Scientist: The surface this nanobody covers is a mostly helical patch on an AcrR family transcriptional regulator from Lactobacillaceae, with charged side chains among aromatic and aliphatic ones.

The target is: MATTHRKRGAELEAAILKAAWEVMQQTGYDQMTMADIARAAHTNKNTIYRRWDTKFEVISEAGKHYFETHPDLIKFAVPNTGNLRADLIALMTLPLPAVQAMGIHNLKALALDMFPRVSSVKFDFMNDNYFQRFLNDILINADKRGDLKTPPAEIPAAAKGQPTLLMLSYVLSERPYDAAAVVSLVDDILLPVLTR

The starting binder is: EVQLVESGGGLVQPGGSLRLSCAASGFPISLFRMSWVRQAPGKGLEWIGRIMAEGDIDYNPSLKSLVTISRDNSKNTLYLQMNSLRAEDTATYYCATRLFLGFDNSKDYWGQGTTVTVSS

Predicted structure:
Amino acid sequence: MATTHRKRGAELEAAILKAAWEVMQQTGYDQMTMADIARAAHTNKNTIYRRWDTKFEVISEAGKHYFETHPDLIKFAVPNTGNLRADLIALMTLPLPAVQAMGIHNLKALALDMFPRVSSVKFDFMNDNYFQRFLNDILINADKRGDLKTPPAEIPAAAKGQPTLLMLSYVLSERPYDAAAVVSLVDDILLPVLTR
Amino acid sequence: EVQLVESGGGLVQPGGSLRLSCAASGFPISLFRMSWVRQAPGKGLEWIGRIMAEGDIDYNPSLKSLVTISRDNSKNTLYLQMNSLRAEDTATYYCATRLFLGFDNSKDYWGQGTTVTVSS
Repeated sequence: MATTHRKRGAELEAAILKAAWEVMQQTGYDQMTMADIARAAHTNKNTIYRRWDTKFEVISEAGKHYFETHPDLIKFAVPNTGNLRADLIALMTLPLPAVQAMGIHNLKALALDMFPRVSSVKFDFMNDNYFQRFLNDILINADKRGDLKTPPAEIPAAAKGQPTLLMLSYVLSERPYDAAAVVSLVDDILLPVLTR
Repeated sequence: EVQLVESGGGLVQPGGSLRLSCAASGFPISLFRMSWVRQAPGKGLEWIGRIMAEGDIDYNPSLKSLVTISRDNSKNTLYLQMNSLRAEDTATYYCATRLFLGFDNSKDYWGQGTTVTVSS
């Protein structure tokens, strides 16, 4: 290996995140190691460990960096089209760019690495996520329009939890998650359970 | 509730040794990075080292010959062994962790510290 020059902090972080994303694409999340990332970024493991503890943390940050540098792939904002069905479709469409960029297998492997961590602490990851926060806003807006029979606060927690549960079901079973799946989930499950 | 409680500090003569403990509750230390940091009187924080979730250990190069970090996952306890202590090692010693849970869900936790005084 030729002698490498030290990289500056922000440039080094970006290089490590880019390298990690590429290693995941080439070898798969479950097979990749911190050593693989270090080699790809032309640095050593200790340099990476000073910033990130695990490949879960590195890949989470690499994904954020990837979408920040490709803003045309996702508009991460609360859907507010004036139509409940369209807003629910937009909500369930938000994961599609990540599914396309990572593949469902890598996404499953990332989720399986996440679960021991979130289950080991008192953190309600099923309700403390952007799906649930965006859904709450969608329902508030729909209620203002008169589109709901039940006030949002009175809609059962099990019904409001369906977006997260449905996404997890597809990820864990590696079932294809595409635009047709989104429309079916909204029409067959989300709309019926949220508008009763 | 996440808590970190350090113990084992006290008065020690120069050249002596001490073993500090950090008892963790509310999370398993085997899944998260654990760090030791110290603060001498009137000075800033100085990083001592850390043990990664995977078990790898990274030390401050200037302190590497003085300290050994270890953990006992079954007791959920982090340890700092210090040898050949000098007056300049007088400080409050803290353990710390960062619980990274993804999607901007991370939080830093610190213990209250244990004081080590190296004096004749």

Colleague: Numbering runs sequentially along each chain, not by an antibody scheme. All structures and binding outcomes here are computed predictions, not measurements.

Scientist: The first candidate has L99I, F100D and N105S in the binder's CDR3 loop. The starting design has no reliable placement, so the old contacts are unknown. Do these changes leave affinity intact?

Colleague: No, predicted affinity drops. This candidate cannot be placed reliably either, so contacts offer no explanation.

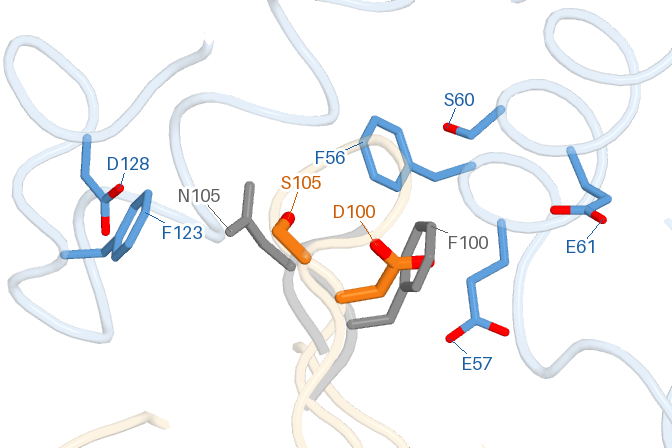
F100D and N105S near target Phe56, Glu57, Glu61 and Phe123, with old side chains gray, new ones orange and target residues blue. Each close-up shows one of several predicted models, with close polar atoms joined by dashes; some don't hold up in repeat predictions, and the text doesn't count them.

Scientist: From the same unplaced start, what would you expect F100Y and D108Y to do to binding?

Colleague: Probably strengthen it greatly, making this the best design so far. Binder Tyr100 rests against target Phe56, Glu57 and Ser60 and hydrogen-bonds to Glu61. Binder Tyr108 makes no lasting contact, so the new hydroxyl at 100 may matter, though neither change is isolated.

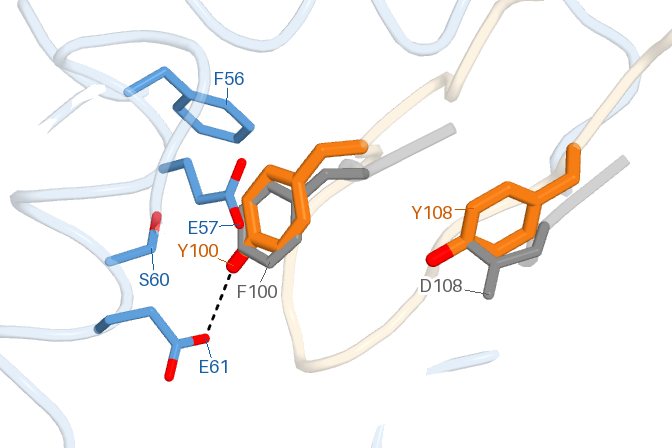
F100Y and D108Y with target Phe56, Glu57, Ser60 and Glu61.

Scientist: On that design, Y100F removes the hydroxyl, and D104G removes an aspartate that pairs with target Lys64 but lies near the like-charged Glu61. Briefly, the effect on binding?

Colleague: They are predicted to impair it. Binder Phe100 keeps the packing without the hydrogen bond, and Gly104 has no stable contact. Either polar loss could be responsible.

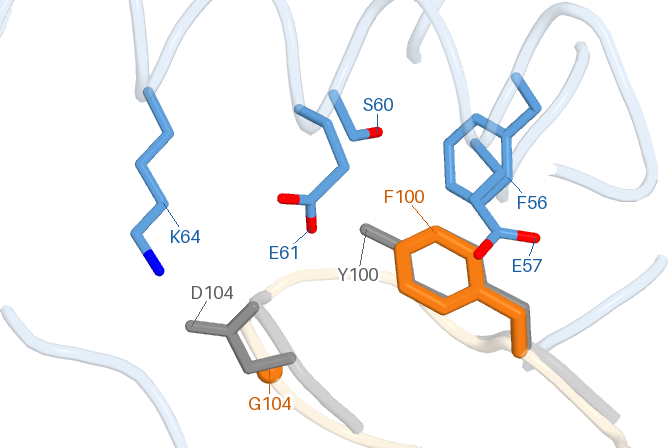
Y100F and D104G with target Phe56, Glu61 and Lys64.

Scientist: Take F27L, D56Y and Y100N. Besides replacing the anchored tyrosine, these alter CDR1's Phe27, which grazes target Ser120 and Val121, and CDR2's Asp56, which bonds to target Lys45 and Tyr49. Does this candidate hold on as well?

Colleague: No, it is predicted to hold on less well. Binder Leu27 still grazes, Tyr56 keeps only packing, and Asn100 reaches just target Glu57. Losing a salt bridge and the ring at 100 probably hurts.

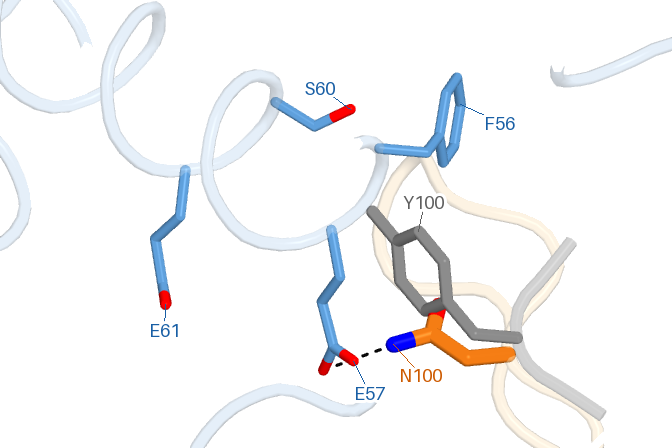
Y100N with target Phe56, Glu57, Ser60 and Glu61.

Scientist: In CDR3, Gly102 brushes target Phe56 and Asn105 lies against target Phe123. Do G102A and N105D leave affinity intact?

Colleague: Yes, predicted affinity is about the same, and the changes are not kept. Neither new residue contacts the target steadily, suggesting the old contacts contribute little.

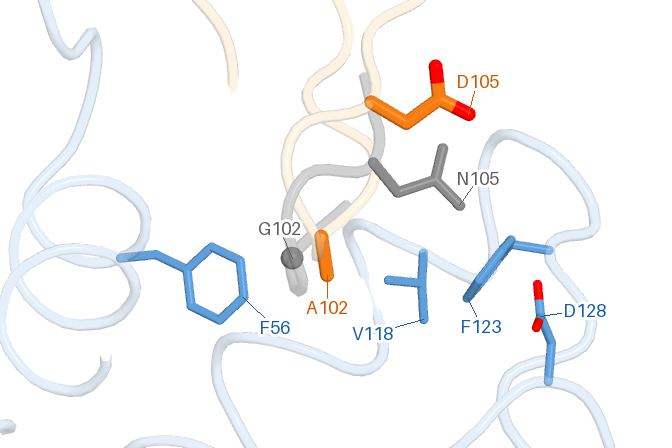
N105D and G102A with target Phe56, Val118 and Phe123.

Scientist: Binder Arg98 forms salt bridges with target Asp53 and Glu57, while binder Leu99, beside Tyr100, skims target Val121. What should R98L, L99V and Y100V do to binding?

Colleague: Probably weaken it severely. The binder no longer has a dependable modelled position, plausibly because both a positive charge and the tyrosine leave this acidic patch.

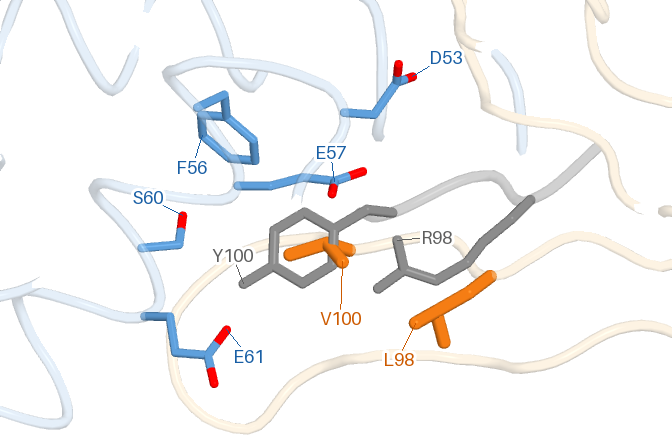
Y100V and R98L with target Asp53, Phe56, Glu57 and Glu61.

Scientist: CDR1's Phe32 leans on target Arg117, and binder Asp56, Leu99 and Tyr100 sit as before. Briefly: F32W, D56L, L99F and Y100N, and binding?

Colleague: They impair it, by prediction. Binder Trp32 adds a hydrogen bond to target Ser120 and, like Phe99, meets target Val121. But binder Leu56 cannot pair with target Lys45, and binder Asn100 again reaches only target Glu57. The losses apparently outweigh the gains.

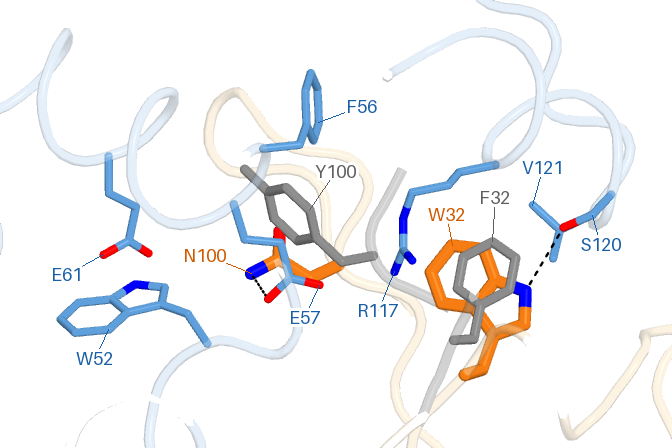
Y100N and F32W with target Glu57, Arg117, Ser120 and Val121.

Scientist: Consider F32Y, L99I and S106Y. The first two alter those contacts with target Arg117 and Val121, while CDR3's Ser106 has no steady partner. Does this candidate hold on as well?

Colleague: Yes, and even better in the prediction, so it becomes the best design so far. Binder Tyr106 hydrogen-bonds to target Glu57 and the backbone of Arg51. Binder Ile99 settles against target Val121, while Tyr32 makes only glancing contact. The longer reach at 106 and closer fit at 99 may both help, although binder Arg98 loses its bridge to target Glu57.

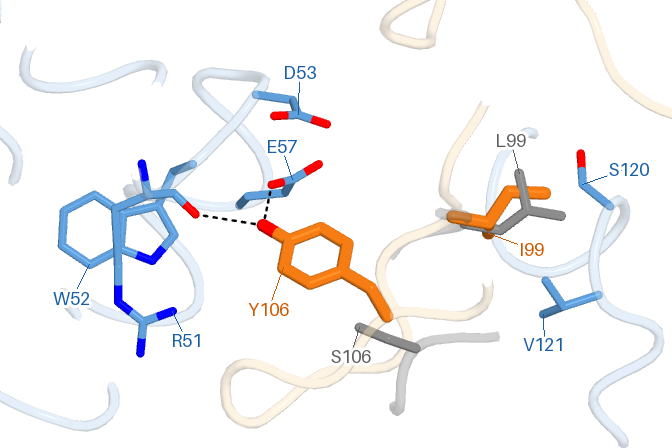
S106Y and L99I with target Arg51, Glu57 and Val121.

Scientist: Now binder Arg33, in CDR1, pairs with target Asp53 and bonds to Tyr49's backbone. Binder Asp104 engages target Arg51, Trp52 and Glu61, binder Phe27 grazes target Ser120, and Tyr106 has its new bonds. Do F27L, R33V, D104E and Y106R leave affinity intact?

Colleague: No, predicted affinity drops sharply. Binder Glu104 and Arg106 form salt bridges with target Lys64 and Glu57, but the bridges from positions 33 and 104 to target Asp53 and Arg51 vanish. Charge pairs here seem not to be interchangeable.

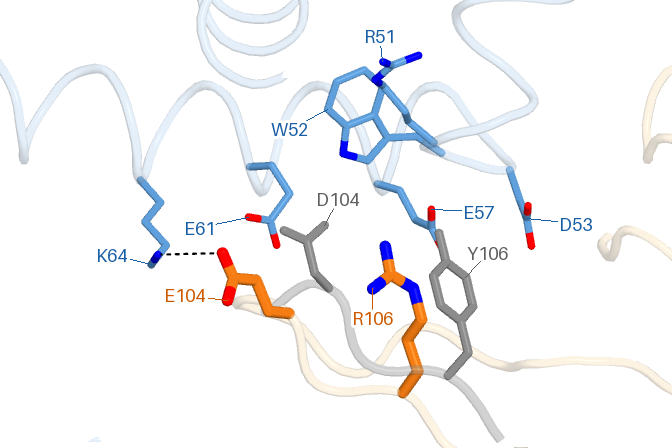
D104E and Y106R with target Arg51, Trp52, Glu57 and Lys64.

Scientist: Binder Phe27 and Pro28 skim target Ser120, CDR2's Ile57 has no stable contact, and CDR3's Phe103 rests on target Lys64 while its backbone bonds to Glu61. What would you expect from F27S, P28L, I57K and F103S?

Colleague: Probably stronger binding, and this becomes the best design so far. Binder Ser103 keeps the backbone bond, Ser27 still skims, and Leu28 and Lys57 have no steady partners. These contacts do not explain the gain.

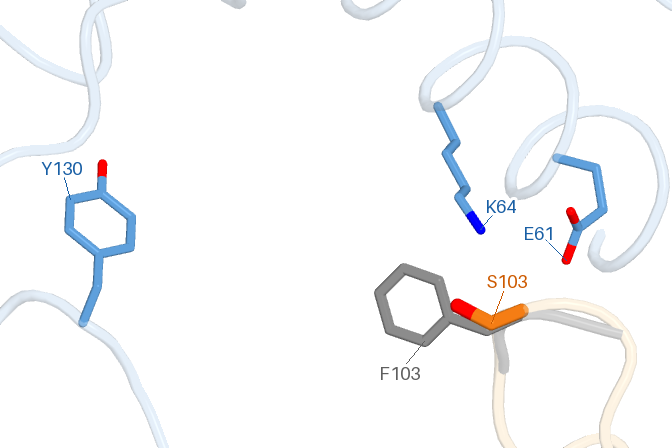
F103S with target Glu61, Lys64 and Tyr130.

Scientist: Binder Gly26 and Ser27 brush target Ser120, binder Arg33 still pairs with target Asp53, and CDR2's Arg50 grazes target Asn46 and Tyr49. Briefly: G26P, S27N, R33G and R50S?

Colleague: They impair predicted binding. Binder Pro26 gains packing against target Ser120, but Asn27 and Ser50 lose touch, and Gly33 scarcely reaches target Asp53. The missing salt bridge is a likely contributor.

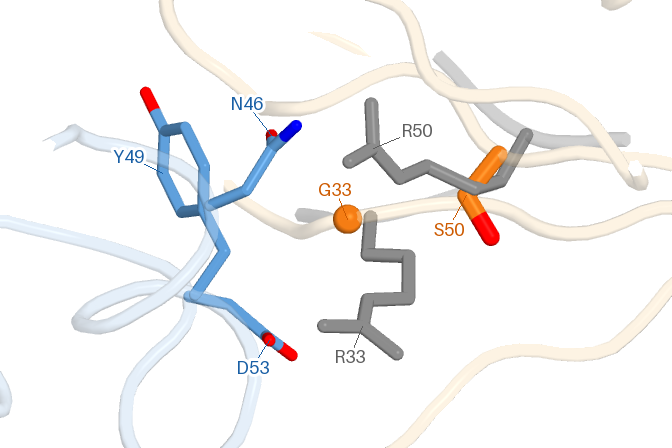
R33G and R50S with target Asn46, Tyr49 and Asp53.

Scientist: Y32F, I99L, Y100F and Y106S restore starting residues. Binder Tyr32 now hydrogen-bonds to target Ser120, and the others engage target Val121, Glu61 and Glu57, respectively. Does this candidate hold on as well?

Colleague: No, its modelled hold is weaker. Binder Phe32, Leu99 and Phe100 still pack, but Ser106 loses contact. All three tyrosines' hydrogen bonds disappear, and new bonds from binder Arg98 and Ser103 apparently cannot compensate.

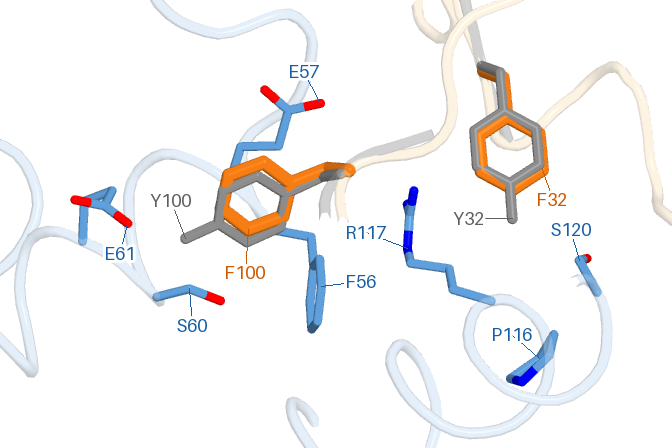
Y100F and Y32F with target Phe56, Glu61, Arg117 and Ser120.

Scientist: R33T and D56E replace the binder's partners for target Asp53 and Lys45, both also bonded to target Tyr49. Is affinity intact?

Colleague: No, computed affinity falls steeply. Binder Glu56 keeps the salt bridge but loses target Tyr49, and binder Thr33 merely touches target Asp53. Bonds from binder Asp104 and Tyr106 also go. Charge at 33 and side-chain length at 56 may both matter.

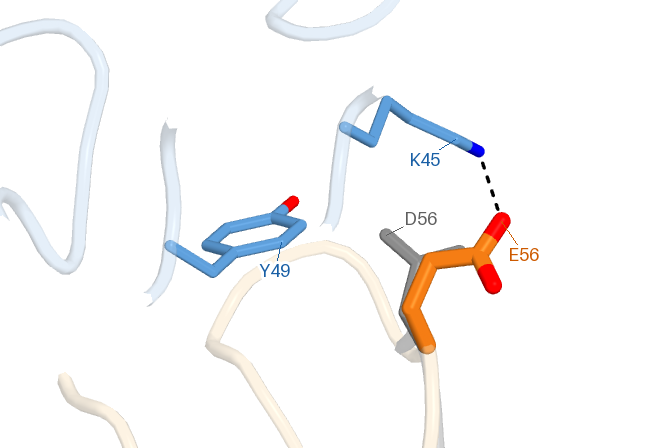
D56E with target Lys45 and Tyr49.

Scientist: CDR1's Leu31 lies against target Pro116 and Arg117, and binder Tyr100 spans target Phe56, Glu57, Ser60 and Glu61. What would L31Y and Y100L do to binding, if anything?

Colleague: Probably weaken it. Binder Tyr31 preserves the old contacts, but Leu100 touches only target Glu57, and CDR3's backbone bonds to target Glu61 disappear. That points toward position 100 without proving it.

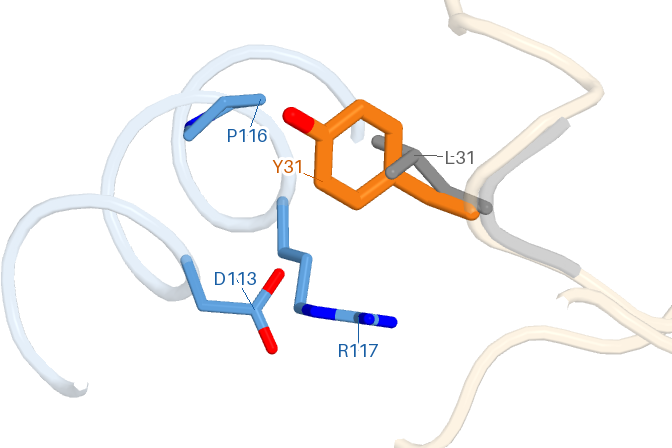
L31Y with target Asp113, Pro116 and Arg117.

Scientist: Binder Leu31 also bonds through its backbone to target Arg117, and CDR2's Glu54 rests on target Met34 and bonds to its backbone. Briefly: L31D and E54M, and binding?

Colleague: They are predicted to impair it greatly, leaving no trustworthy placement. Aspartate is probably a poor substitute for leucine's nonpolar packing, and methionine lacks glutamate's hydrogen-bonding oxygens.

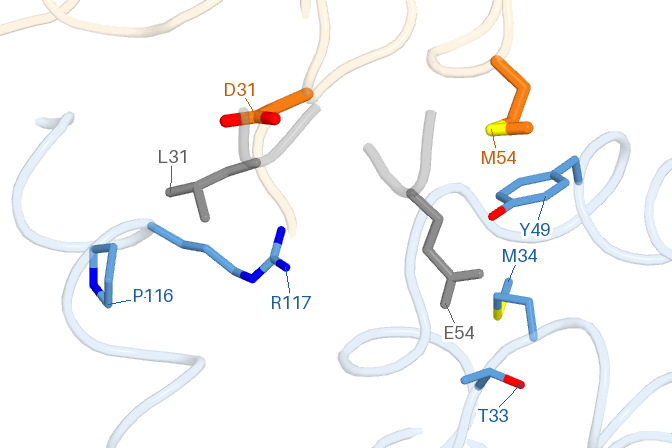
L31D and E54M with target Met34, Pro116 and Arg117.

Scientist: Which design is best overall?

Colleague: The one carrying F100Y and D108Y, then F32Y, L99I and S106Y, then F27S, P28L, I57K and F103S. Its predicted binding is far better than the start's, with a confidently modelled interface.

Its sequence is: EVQLVESGGGLVQPGGSLRLSCAASGSLISLYRMSWVRQAPGKGLEWIGRIMAEGDKDYNPSLKSLVTISRDNSKNTLYLQMNSLRAEDTATYYCATRIYLGSDNYKYYWGQGTTVTVSS

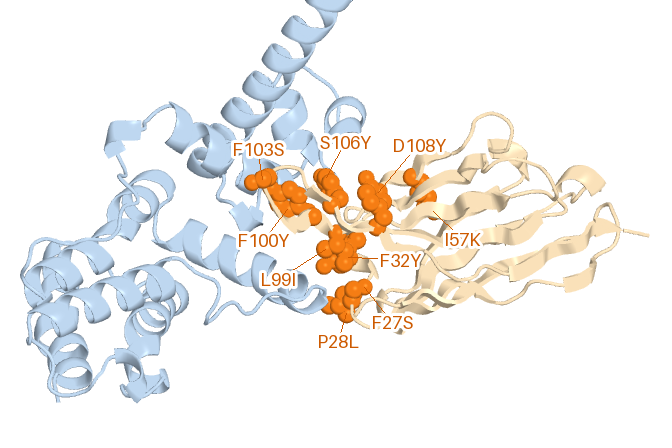
The final complex, with the target pale blue, the binder pale orange and side chains that differ from the start as orange spheres.

Scientist: What does this target want from a binder?

Colleague: The predictions favor tyrosines at binder positions 100 and 106, combining ring packing with hydrogen bonds around target Glu57 and Glu61. They favor matched charges: binder Arg33 and Arg98 for target Asp53, binder Asp56 for target Lys45, and binder Asp104 for target Arg51. Binder Tyr32 and Glu54 add hydrogen bonds. Nonpolar packing comes from binder Leu31 on target Pro116, binder Met52 on target Tyr49, and binder Ile99 and Leu101 on target Val121.

Because the changes come in groups, individual roles remain inferences. Still, the predictions argue against replacing the binder's Tyr100, neutralizing Arg33 or Arg98, swapping Asp56 or Asp104 even for glutamate, or combining an acid at 31 with a nonpolar residue at 54.